# Mutations in a minibinder against Vesicle-associated protein 2-2

The target was the MSP domain of Vesicle-associated protein 2-2 from Arabidopsis thaliana.

Target sequence: LLDIQPRTLQFAVDLKKQTSCVVQLTNTTHHYVAFKVKTTSPKKYCVRPNVGVVAPKSTCEFTVIMQAFKEPPPDMVCKDKFLIQSTAVSAETTDEDITASMFSKAEGKHIEENKLRVTLV

Starting binder sequence: MEELIRFLLRESEDDEEDRRFLEDLLRRIRASPRLREFLAYELGKRMGEIIRQADYPREFAFYAVNAMEIIVAAFEELERRLQ

All structures and binding effects described here were predicted by computation, and none was measured.

## Helix 4 and the loops

Trial 1 introduced F62→W, N66→Y and I70→D into binder helix 4, and the design ranked lower. F62 had nestled against target T40, K81, F82, L83 and K115. N66 had touched target T40 and hydrogen-bonded to the backbone of K79, the lysine on which I70 rested. The mutant could not be placed reliably, perhaps because the larger rings did not fit.

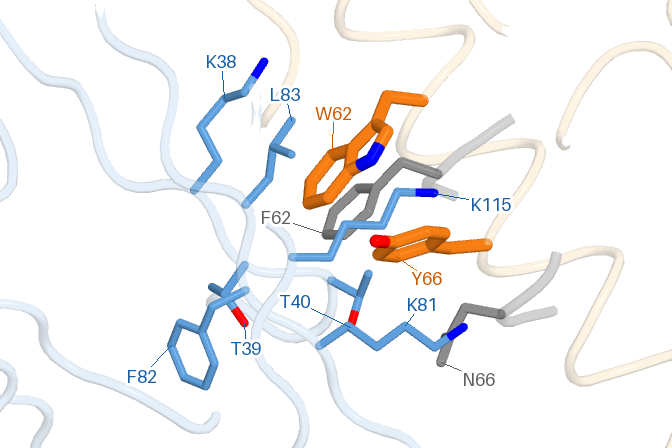
F62→W and N66→Y near target T40, K81, F82 and L83, with old side chains gray, new ones orange and target residues blue. Each close-up shows one of several predicted models, with close polar atoms joined by dashes; a bond that most other predictions lack is treated as absent in the text.

In trial 2, I51→L, I70→E and A74→E left the ranking essentially unchanged and were not kept. Positions 51 (helix 3) and 74 (helix 4) made no lasting target contact. E70 still lay against target K79, but approached the like-charged D80. That repulsion may have offset new contacts from binder F62 to target T39 and from binder E69 to target R117.

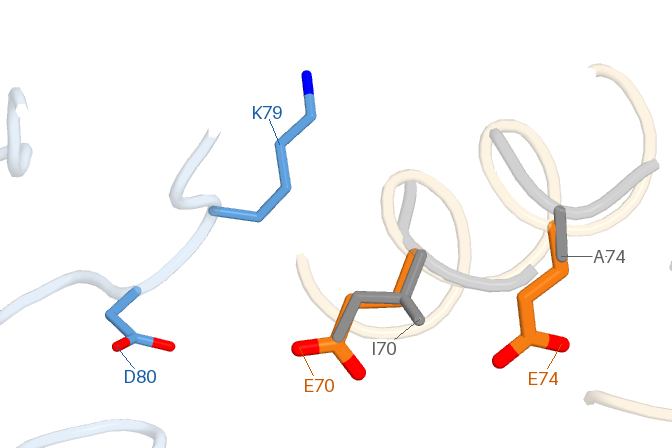
I70→E and A74→E, with target K79 and D80.

With F62→H, N66→W and I70→W in trial 3, the modelled interaction got weaker. No dependable binding arrangement emerged. Histidine is more polar than phenylalanine and may have suited the surface around target L83 poorly, or the tryptophans may have crowded target K79.

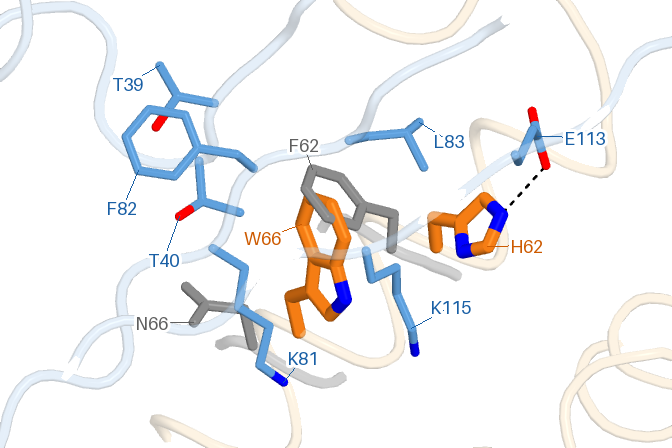
F62→H and N66→W beside target T40, K81, F82 and L83.

Trial 4 combined the loop mutations D15→Y and Y56→I with E59→A in helix 4, and ranked below the starting design, still the running best. D15 had formed salt bridges with target K115 and R117, Y56 had hydrogen-bonded to target Q85 and E113, and E59 had engaged target K38 and Q85. None of the new side chains could reproduce that chemistry, which may explain why the binder's placement became uncertain.

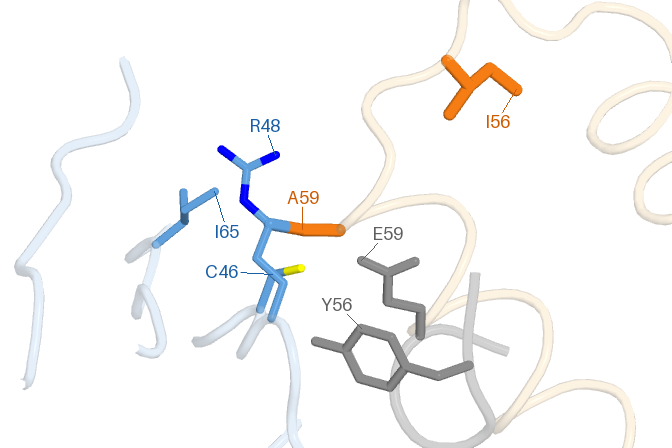
E59→A and Y56→I, with the old binder superposed on the new pose and target C46, R48 and I65 drawn.

## Helix 3 and the contacts near target K38

Q53→R, Y56→N and E77→R made the modelled interaction slightly stronger in trial 5, giving a new running best. In helix 3, Q53 had only grazed target P42, whereas the longer arginine rested on it and hydrogen-bonded to the backbone of T39 and T40. Binder N56 lost the tyrosine's hydrogen bonds, and position 77 in helix 4 had no persistent contact. R53 plausibly contributed, but its effect was not isolated.

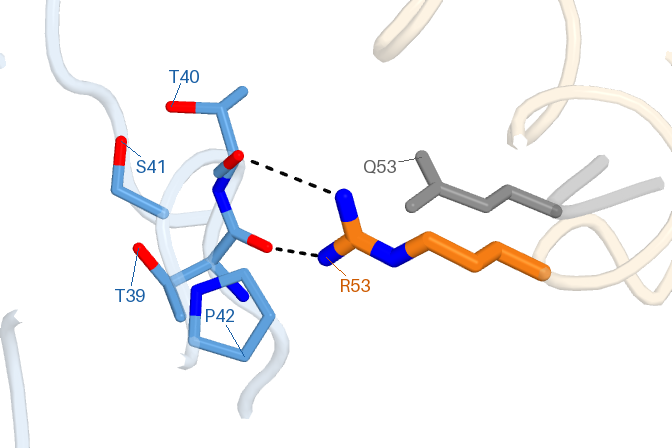
Q53→R beside target T39, T40, S41 and P42.

Trial 6, E17→Q in helix 2 and R58→W in helix 4, ranked lower than the running best. E17 had paired with target R117, and R58 with target E113. Removing the arginine's charge should have eased repulsion from target K105, but neither new residue could form a salt bridge, a possible reason why the complex was poorly defined.

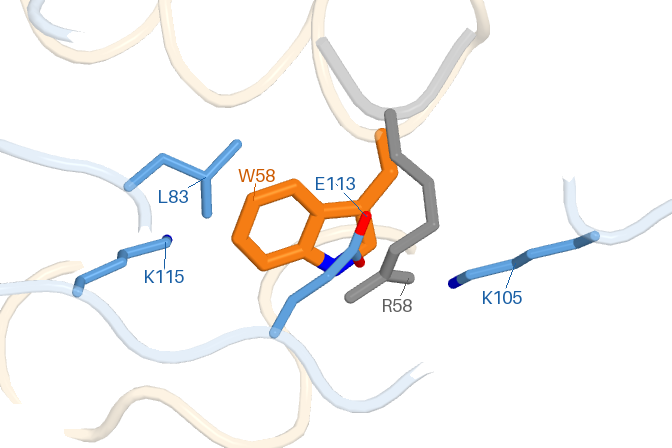
R58→W, with target L83, K105, E113 and K115.

D55→Y, E59→M and F62→I weakened the modelled interaction in trial 7. Loop residue D55 and helix 4 residue E59 had both formed salt bridges with target K38, which uncharged side chains cannot do. Branched isoleucine also lacks the broad, flat face of F62. With no trustworthy model of the complex, these losses could not be separated.

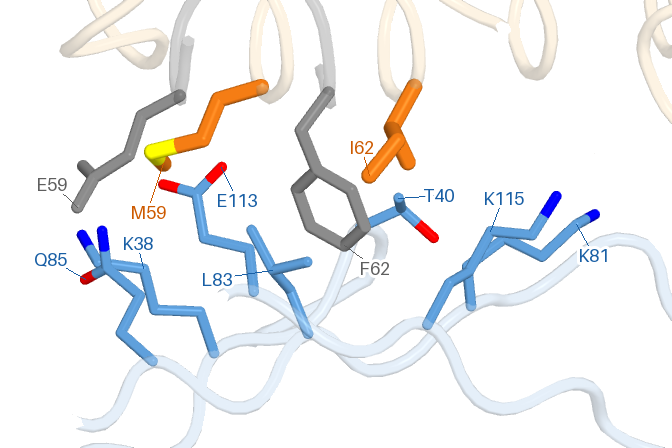
F62→I and E59→M near target K38, T40, L83 and Q85.

Trial 8 tested G48→P and R53→F in helix 3 with I70→V; the design ranked about level and was set aside. F53 still leaned on target P42, and its backbone hydrogen-bonded to target K38, perhaps compensating for the arginine's lost bonds. V70 retained contact with target K79. Proline often disturbs helices, but seemed tolerated at position 48, which did not engage the target.

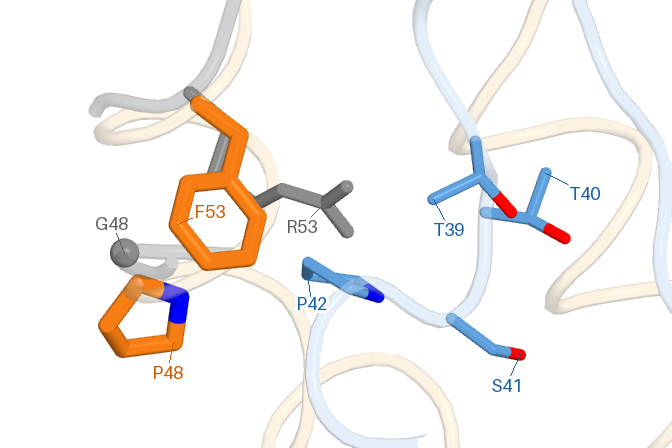
R53→F and G48→P, with target T39, T40, S41 and P42.

## Contacts with target K115, K38 and K79

In trial 9, S12→D and A64→V ranked slightly higher and were carried forward. Serine 12 in helix 1 had made no stable contact, whereas aspartate formed a salt bridge with target K115. Position 64 in helix 4 stayed out of contact. The added charge pairing may have helped, although binder D15 lost its salt bridge to target R117.

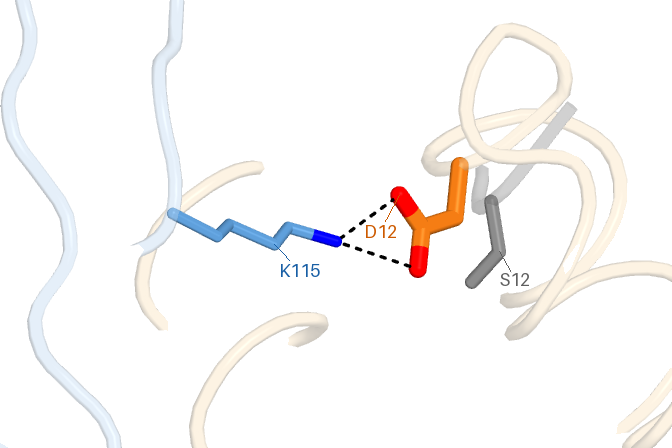
S12→D beside target K115.

After G48→P, N56→D and E59→D in trial 10, the modelled interaction was weaker. E59 had bridged to target K36 and K38, while N56 had only brushed the target. The mutant had no well-defined placement. Since P48 had been tolerated in trial 8, the shorter reach of D59 or the new charge at 56 seemed likelier causes.

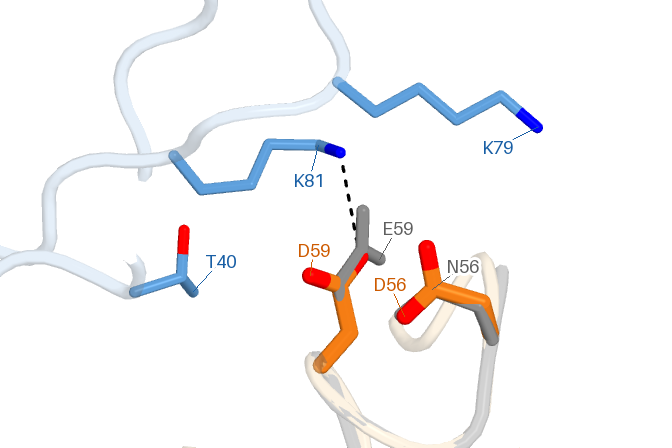
E59→D and N56→D, with the old binder superposed on the new pose and target T40, K79 and K81 drawn.

Trial 11 brought I70→V, A73→V and A74→E into helix 4, and the modelled interaction got stronger, making this the running best. Unlike the small alanine, V73 reached target V77 and K79. V70 preserved its contact with that lysine, and E74 found no partner. Added nonpolar packing was a plausible explanation, since the hydrocarbon stem of a lysine can support a valine.

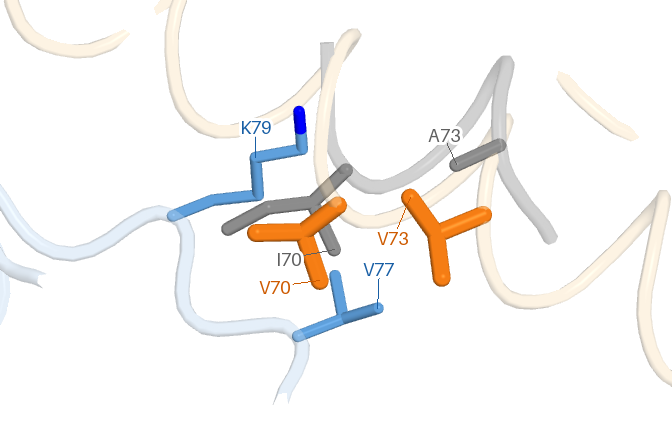
I70→V and A73→V, with target V77 and K79.

## The interface rim and the surface beyond

R6→E, D24→S and E37→R, in helices 1, 2 and 3 respectively, ranked slightly lower in trial 12 and were dropped. None of these positions held a target contact before or after. Binder D55 and E59 gained contacts with target S104 and Q85 respectively, so the interface did not explain the decline.

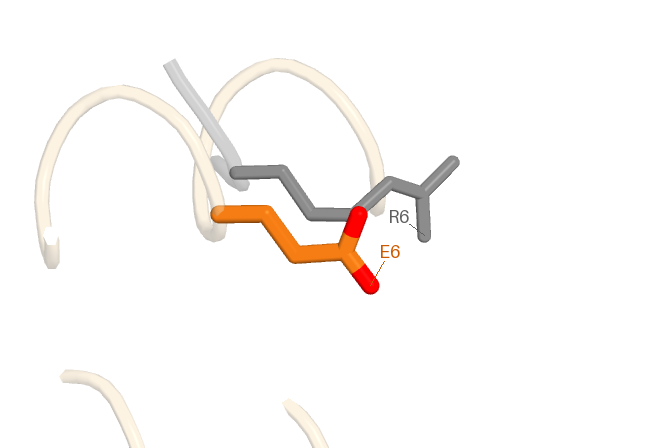
R6→E, with no target residue near enough to draw.

Trial 13 made D12→N, R53→Q and R77→E, and the modelled interaction became far weaker. At position 12, the salt bridge to target K115 gave way to a hydrogen bond. Q53 lost the arginine's contacts with target T39 and P42, instead bonding through its backbone to target K38. R77 had by then acquired a salt bridge to target D75, which glutamate could not keep. The losses may have added up, despite new contacts from binder E59 and E69.

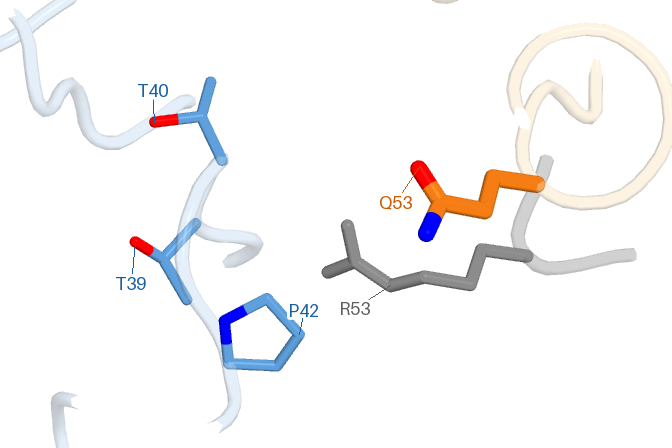
R53→Q beside target T39, T40 and P42.

In trial 14, D24→S and E37→R were joined by P57→E in helix 4; the design ranked slightly higher and became the running best. None of the three engaged the target, so contacts offered no explanation. Comparison with trial 12 suggested that P57→E was preferable to R6→E, without showing whether one helped or the other hurt.

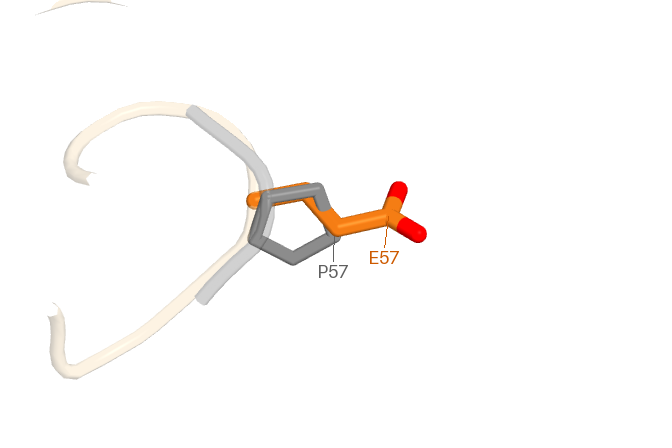
P57→E, with no target residue near enough to draw.

I51→H, R53→F and V64→A left the modelled interaction about the same in trial 15 and were not adopted. Positions 51 and 64 remained without stable contacts. F53 exchanged the arginine's contacts for a backbone hydrogen bond to target K38, as Q53 had in trial 13, suggesting that this exchange alone had not caused that large drop.

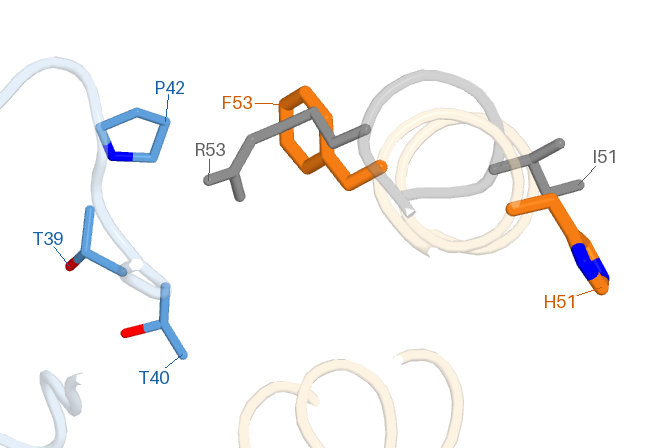
R53→F and I51→H, with target T39, T40 and P42.

## The whole interface

The best design overall came from trial 14 and carried the mutations of trials 5, 9, 11 and 14. It ranked far higher than the start, and its interface was predicted with moderate confidence.

Final binder sequence: MEELIRFLLREDEDDEEDRRFLESLLRRIRASPRLRRFLAYELGKRMGEIIRRADNEREFAFYVVNAMEVIVVEFERLERRLQ

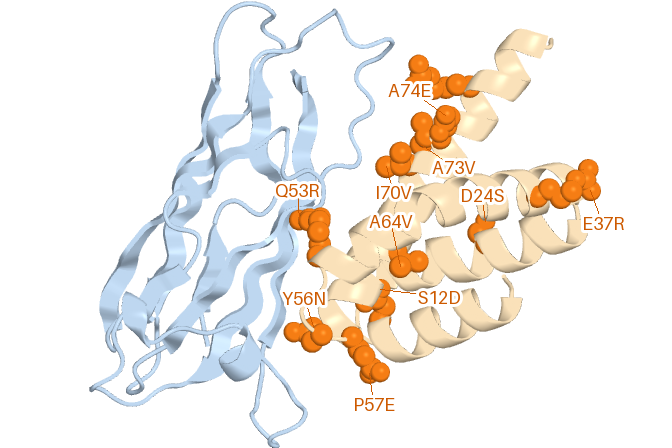
The final complex, with the target pale blue, the binder pale orange and side chains that differ from the start as orange spheres.

The predictions favored a binder that met this lysine-rich surface with acidic side chains around a small nonpolar center. Binder D12, D15, E17, D18 and E69 together paired with target K81, K115 and R117, while binder D55 and E59 paired with target K36 and K38. Binder R58 supplied the opposite charge for target E113.

At the center, the favored designs kept phenylalanine at 62, with Y63 and N66 against target T40. At the edges, they placed valine at 73 against target V77 and K79, and arginine at 53 near target P42, although phenylalanine also appeared acceptable there. The predictions disfavored combinations that replaced F62, put bulky rings at 66, shortened E59 or removed charges from salt bridges. Because every trial changed several residues, these preferences for individual positions remained inferences.